# Minibinder variants against methionine–tRNA ligase

Our target was an actinomycete methionine–tRNA ligase, the enzyme that attaches methionine to its tRNA. The site was a mostly helical surface, where hydrophobic side chains lay among lysines, arginines and other polar groups.

Here is the target sequence: MAAKLALPKKVFAHGWLLVGGEKMSKSKLTGIAPSDITDHFGVDAFRYYFMRAIPFGSDGSFSWEDMAARYTSELANDFGNLASRLAAMVEKYCDGILPNPAKDEELASALSKTVESADKAIVALDFQGGINAIMDFCKAVNGYVTIQQPWVVAKDESKKSELDAILYNTAESLRALAILLHPVMPLSTSKLWSYLGAEGSLGPIGSQRISDVAKWGQLKGGSKIIKGDILFPRLPDIES

And here is the starting minibinder, 78 residues long: PPEPYEFTEEEINEVVNLALELSDLLSAKQFRRLFKRAIDRLNAQGLSGEQIASALEDLAIEWWFKLGQGRFEEVLNQ

Modelled complex:
Amino acid sequence: MAAKLALPKKVFAHGWLLVGGEKMSKSKLTGIAPSDITDHFGVDAFRYYFMRAIPFGSDGSFSWEDMAARYTSELANDFGNLASRLAAMVEKYCDGILPNPAKDEELASALSKTVESADKAIVALDFQGGINAIMDFCKAVNGYVTIQQPWVVAKDESKKSELDAILYNTAESLRALAILLHPVMPLSTSKLWSYLGAEGSLGPIGSQRISDVAKWGQLKGGSKIIKGDILFPRLPDIES
Amino acid sequence: PPEPYEFTEEEINEVVNLALELSDLLSAKQFRRLFKRAIDRLNAQGLSGEQIASALEDLAIEWWFKLGQGRFEEVLNQ
């Protein structure tokens, strides 16, 4: 009973959880029990897939193959591994301590546009479009790290401030992603919030407001980044 | 002149397992091949075992992001 909706309600007083719960109760997945899905993928991944891939009120067949593909590509590689890769980089290059705030103007602008798009999509009950906008930002963050090449920058001690900025901007992007995805994936994003050390400086994830999420620079430097559990671990036999 | 560092199979397995934790877009066999080739290149450059181990970690980080963006050919040709 720990994953009951009553606990998340004050975090999810906005439309995502209440409408998502109604969407799940009104949609019927033929040929498989929801518990079979959640036992294999976990509750957060099931909620994500249901909101991401299944139209509101739809009676549709569950595609084990499509869910496994989205789990691997969108949840594991795009989102979960970004968090683990940040933790690994901060551990290796910064002794596990988040650097001081910085701001990449293009990332901050992309976040502002993402929040606007996601908010409009939620109002229109377009949860697929809203999640897609959020995950497009996640891909942009991964691309930012790849372009900035912190593993190259780290080899030059004179570029320490550039390396610190890359790592901060990545962590700050993950702060925003945690908040934006929290209504859909509360367990995984709560873990991420803890791994970022965000509760100490920003309070619990449940107190965060979507209207404030685009305000860049909220994570403080000096907090310890925790290399926690892999949020969406590789699953056996999904890709066979 | 420093002797080439001979990584044990256990050491190679550790690096492969680390890469697999953060990316399952390649198989263990593919990562093993990539790491063995990288070790050969880095030994040929005269790097110490410690320098090679650090460089393998940097390669794993680089590969994690590139594979996640669909840049498979770029990674596999290393």

Every structure and outcome you will meet came from computation rather than measurement. Each trial mutated the best design so far, which I'll call the template. Mutated residues always belong to the binder, and their contact partners to the target.

## 1. E21H/S23Y/F65S

We began with E21H/S23Y/F65S. The binder's Glu21, in helix 1, rested on the target's Ile230, and loop residue Ser23 grazed Asn81 and Arg85. Phe65, in helix 3, sat in a pocket of Leu82, Arg85, Met89, Asn142, Val145 and Trp151.

What these mutations produced was far weaker predicted binding, with no reliable placement on the target. Losing the ring was a plausible cause, though the trial did not isolate it.

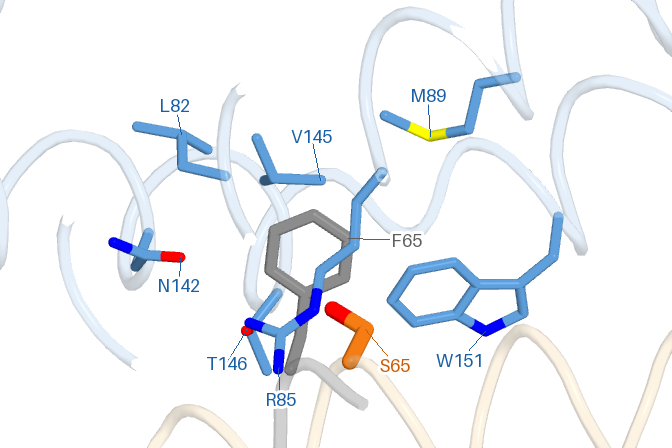
F65S, overlaid on the earlier pose near the target's Arg85, Met89 and Trp151, with the old side chain gray, the new one orange and target residues blue. Here and below, any dashes link polar atoms that lie close in one sampled model; a bond that most other predictions lack is treated as absent in the text.

## 2. F65R

F65R changed only that ring beside the target's Met89 and Trp151. It seemed to diminish predicted affinity greatly, and the bound arrangement became uncertain. A charged, flexible side chain probably suited this largely hydrophobic pocket poorly.

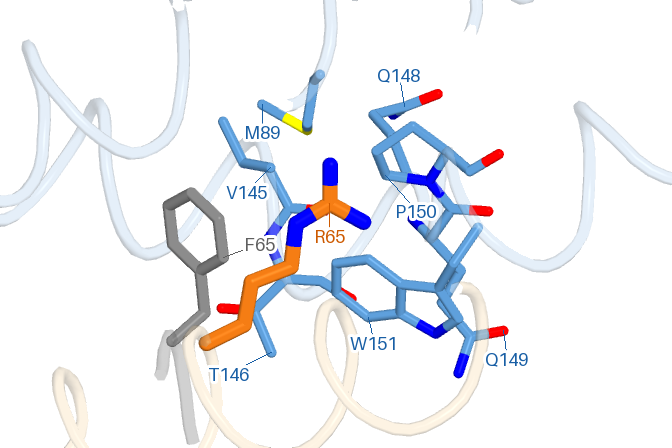
F65R, overlaid on the earlier pose near the target's Met89, Val145 and Trp151.

## 3. L20P

L20P altered a helix 1 leucine that only brushed the target's Arg234. This variant was a far weaker predicted binder than the template and could not be docked convincingly. Proline lacks a backbone amide hydrogen, so it may have disrupted the helix.

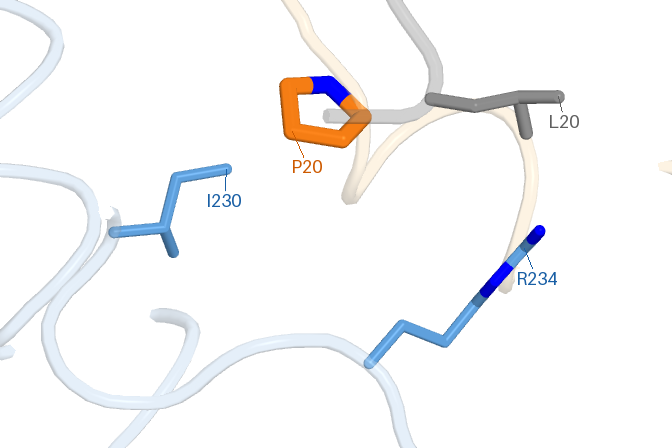
L20P, overlaid on the earlier pose near the target's Ile230 and Arg234.

## 4. F65M

F65M put methionine where Phe65 had met the target's Met89, Val145 and Trp151. Against the template, the computed outcome was strongly negative for binding, and no dependable complex emerged. Hydrophobicity alone apparently could not replace the ring's size and flat shape.

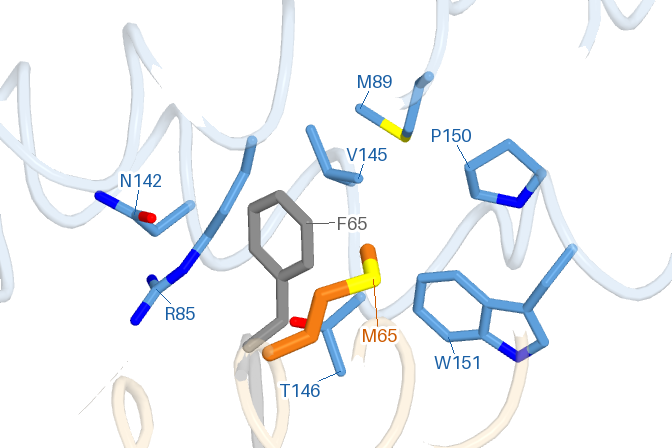
F65M, overlaid on the earlier pose near the target's Met89, Val145 and Trp151.

## 5. E21W

E21W replaced the helix 1 glutamate lying against the target's Ile230. What it produced was much weaker modelled binding. The new contacts were too uncertain to interpret, although the indole may have been too bulky here.

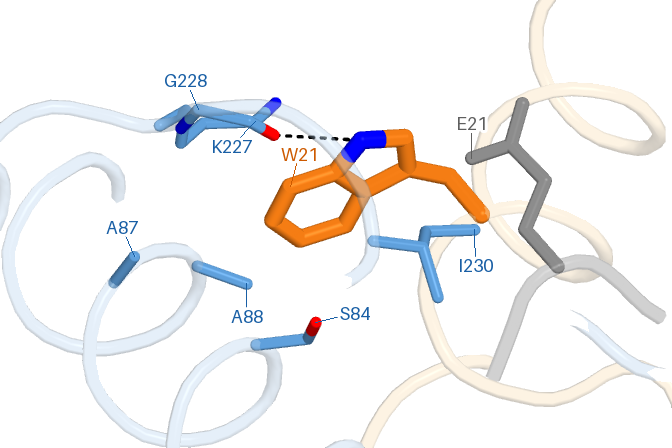
E21W, with the target's Ala88, Lys227 and Ile230.

## 6. Q69I

Q69I changed a helix 3 glutamine that touched and hydrogen-bonded to the target's Thr146. It seemed to cut predicted affinity sharply, leaving the binder's position unresolved. Isoleucine's side chain cannot make that bond, and its branching may also have strained the helix.

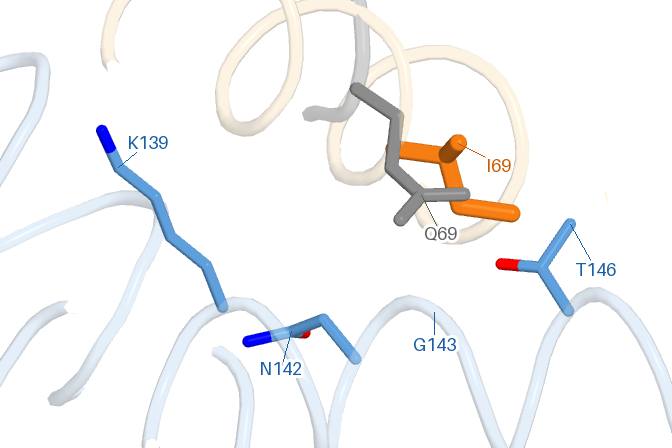
Q69I, overlaid on the earlier pose near the target's Asn142 and Thr146.

## 7. E57M/D58G/E62L

E57M/D58G/E62L replaced three acids in helix 3. Glu57 and Asp58 formed salt bridges with the target's Lys92, Asp58 hydrogen-bonded to Tyr93, and Asp58 and Glu62 lay against Trp151.

This variant was predicted to bind far more weakly than the template, with no trustworthy placement. Lost charge pairing or a helix loosened by glycine could have been responsible.

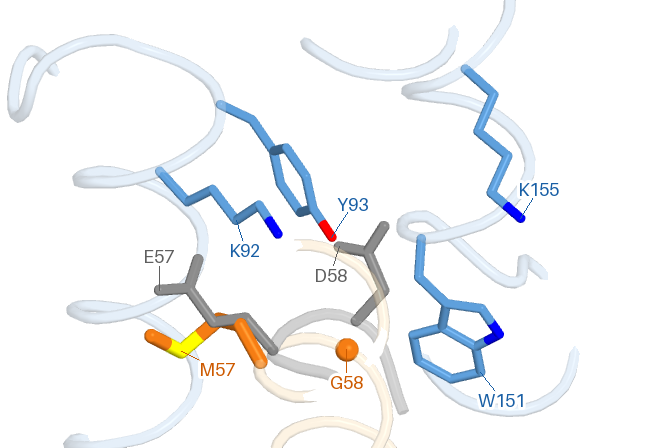
E57M/D58G, overlaid on the earlier pose near the target's Lys92, Tyr93 and Trp151.

## 8. D24V/L25I/A55E

Next came D24V/L25I/A55E. In the binder's loop, Asp24 leaned on the target's Arg234 and Leu25 grazed Asn77, while Ala55 in helix 3 had no consistent partner.

The computed outcome was strongly positive for binding, and this variant replaced the starting design as the template. Val24 reached the target's Thr72, Ala76 and Asn77 as well as Arg234, which Ile25 brushed. Glu55 and Asp58 formed salt bridges with Lys155, and the binder's Leu26 backbone hydrogen-bonded to Arg234. Better loop packing and charge pairing may both have helped, but I can't credit any one mutation.

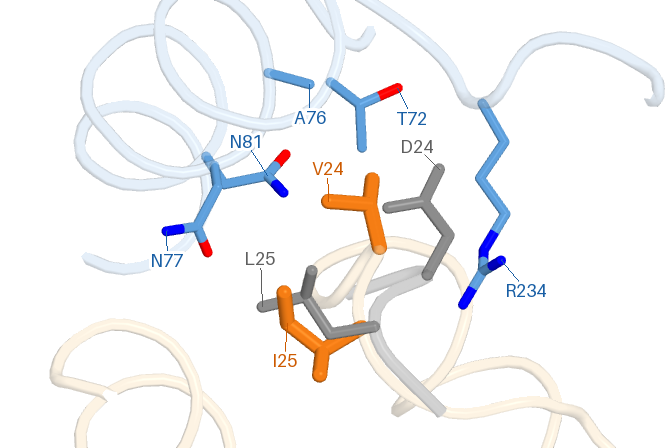
D24V/L25I, with the target's Thr72, Ala76, Asn77 and Arg234.

## 9. R71N

R71N replaced a loop arginine that scarcely reached the target's Thr146. What it produced was tighter predicted binding, so it was carried forward.

Asn71 stayed just as peripheral. Elsewhere, the binder's Leu22 gained contact with Asn81, and its Val24 lost contact with Arg234. These shifts offered no clear explanation, though shedding a positive charge may have suited this basic site.

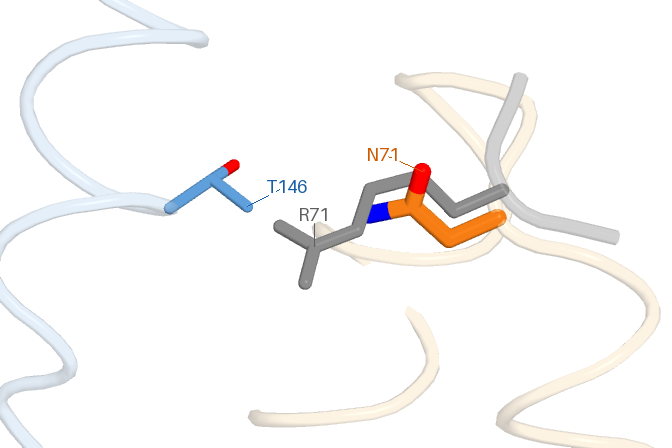
R71N, with the target's Thr146.

## 10. S54D

S54D changed a helix 3 serine that made backbone and side-chain hydrogen bonds with the target's Lys92. It seemed to diminish predicted affinity, and the template stood.

Asp54 kept the backbone bond and exchanged the other for a salt bridge. With the binder's Glu57 and Asp58 already near that lysine, another acid perhaps had little to offer.

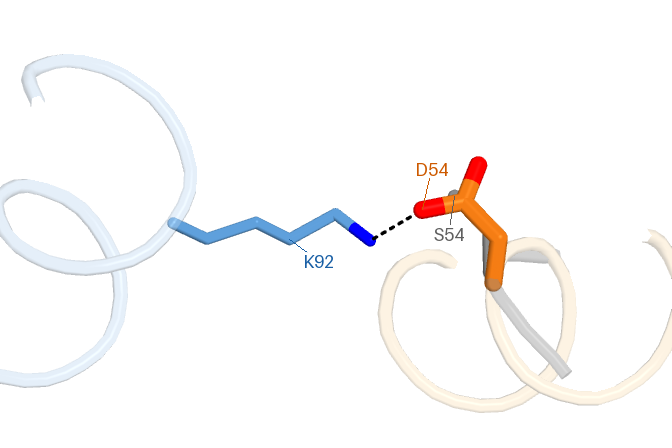
S54D, with the target's Lys92.

## 11. K66L

K66L altered a helix 3 lysine that skimmed the target's Thr146, Gln149 and Trp151. The variant was a much weaker modelled binder than the template.

Leu66 grazed only Thr146. Farther away, the binder's Leu22 lost packing against Asn81 and Arg85, while its Val24 gained some against Ala76 and Arg234. The effect may therefore have been indirect, through a shift in how the binder sat.

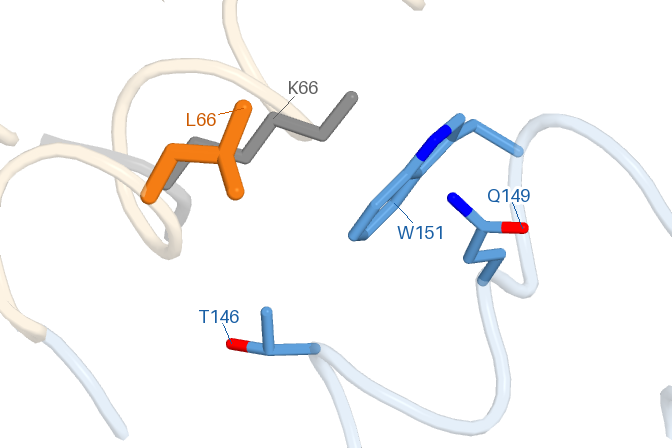
K66L, with the target's Thr146, Gln149 and Trp151.

## 12. W64S

W64S replaced a helix 3 tryptophan that covered the target's Arg85 and Ala88 and made a backbone hydrogen bond with Arg85. Against the template, the computed outcome was strongly positive for binding, and the mutation was kept.

Ser64 retained the backbone bond and packing with Arg85 and added a side-chain hydrogen bond to it. The binder's Leu22 moved its contact from Asn81 to Ala88, and its Val24 gained packing against Ala76 and a backbone bond with Asn81. The smaller residue probably let its neighbors settle closer.

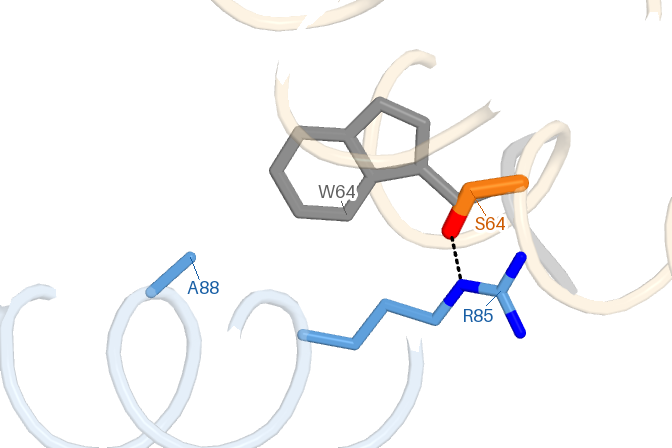
W64S, with the target's Arg85 and Ala88.

## 13. S54D

S54D returned on this newer template, where Ser54 still hydrogen-bonded to the target's Lys92. What it produced was essentially unaltered predicted binding, so serine stayed. The salt bridge formed again, and you can see that the same local exchange had different costs in different backgrounds, without helping in either.

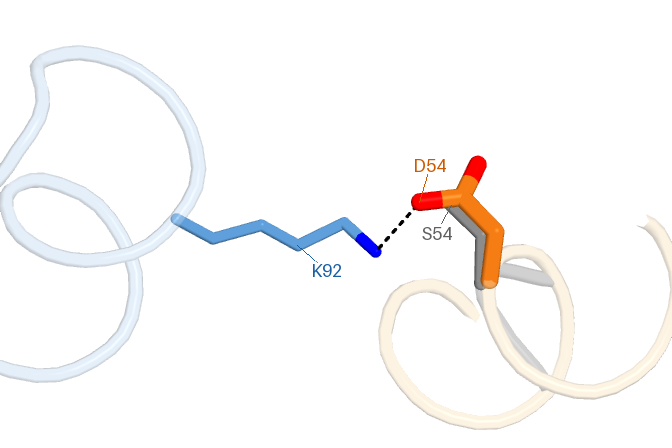
S54D, with the target's Lys92.

## 14. E21R/I25V/L26Y

Before E21R/I25V/L26Y, Glu21 paired with the target's Lys227 and rested on Ile230. In the loop, Ile25 brushed Asn77 and Arg234, and Leu26 made a backbone bond with Arg234.

The mutations seemed to leave predicted affinity intact and were not kept. Arg21 traded the salt bridge for a hydrogen bond to the target's Gly228 backbone, while Val25 and Tyr26 preserved the loop's contacts. Because those were light or made through the backbone, the side chains there probably mattered little.

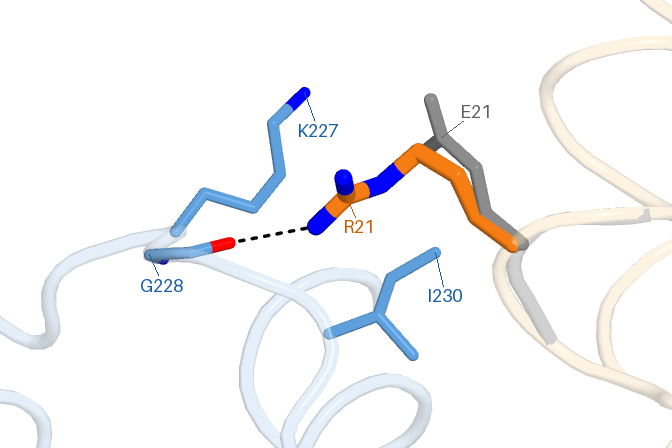
E21R, with the target's Lys227, Gly228 and Ile230.

## 15. L18A/S23L/S54P

Then came L18A/S23L/S54P. Leu18 in helix 1 grazed the target's Lys227, Ser23 made a backbone bond with Arg234, and Ser54 bonded to Lys92.

This variant was a far weaker predicted binder than the template. Of those contacts, only Ser54's side-chain bond disappeared, which hardly explained so large a drop. Proline may have disturbed helix 3, but the other mutations could have contributed.

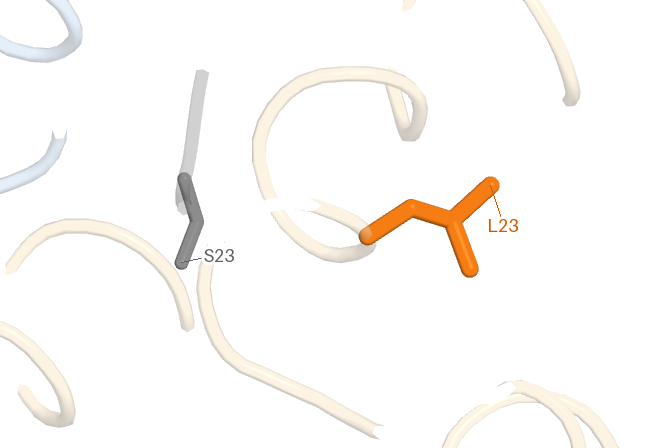
S23L, with the old binder overlaid on the new pose and no target residue near enough to draw.

## 16. E62R

E62R reversed the charge of a helix 3 residue lying against the target's Trp151. The computed outcome was flat for binding, so the template stood. Arg62 kept that contact, and the binder's Lys66 settled against Thr146. Packing by the side chain's hydrocarbon stretch probably mattered more here than charge.

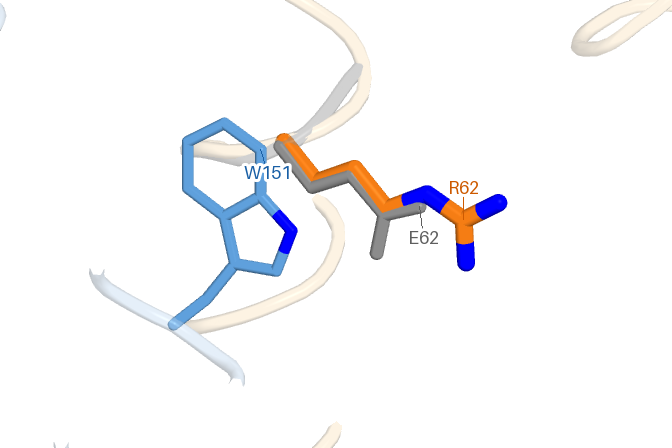
E62R, with the target's Trp151.

## 17. L18F/S27T/A44D

L18F/S27T/A44D changed Leu18, which lightly touched the target's Lys227, along with loop residue Ser27 and helix 2 residue Ala44, neither of which had a lasting partner.

What they produced was about the same predicted binding, and they were not retained. Phe18 reached the target's Ala88, while Thr27 and Asp44 stayed off the interface. An added contact, it appeared, did not guarantee a gain.

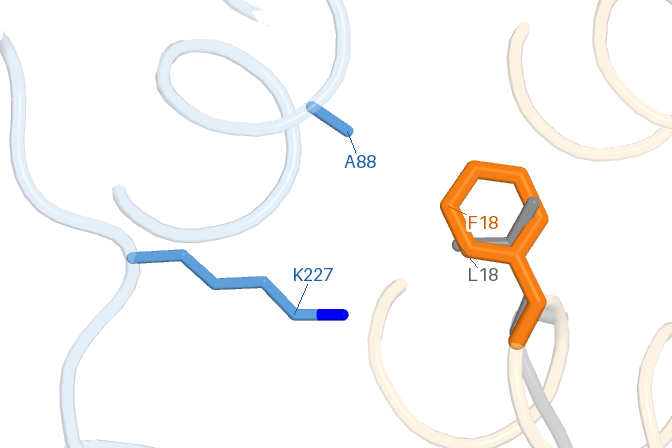
L18F, with the target's Ala88 and Lys227.

## The best design and what the target wanted

The best design came from trial 12. It carried D24V/L25I/A55E/W64S/R71N, ranked far above the start and had a confidently predicted interface.

Here is its sequence: PPEPYEFTEEEINEVVNLALELSVILSAKQFRRLFKRAIDRLNAQGLSGEQIASELEDLAIEWSFKLGQGNFEEVLNQ

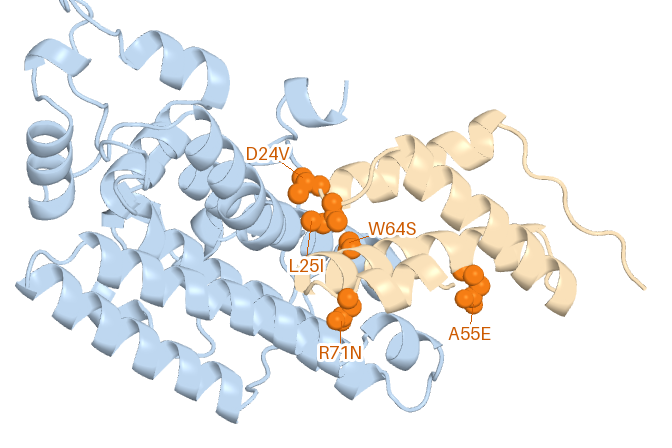
The final complex, with the target pale blue, the binder pale orange and side chains that differ from the start as orange spheres.

So what should you take away? The predictions favored a hydrophobic center on binder helix 3, with Phe65 and Ile61 against the target's Met89 and Trp151, and a small hydrogen-bonding serine at 64 facing Arg85. Around it, they favored glutamine at 69 beside Thr146, serine at 54, and acids at 55, 57 and 58 near Lys155 and Lys92, although those acids were tested only in combinations.

Elsewhere, the preferred binder packed Leu22 against the target's Ser84, Arg85 and Ala88, set a compact hydrophobic valine at 24, and held Arg234 through its loop backbone. Asparagine ranked above arginine at 71, and position 62 accepted either charge.

The predictions argued against replacing Phe65, putting proline in a helix, or using tryptophan at 21 or 64, leucine at 66 or isoleucine at 69. Even residues at the very edge of the interface could matter greatly to predicted binding.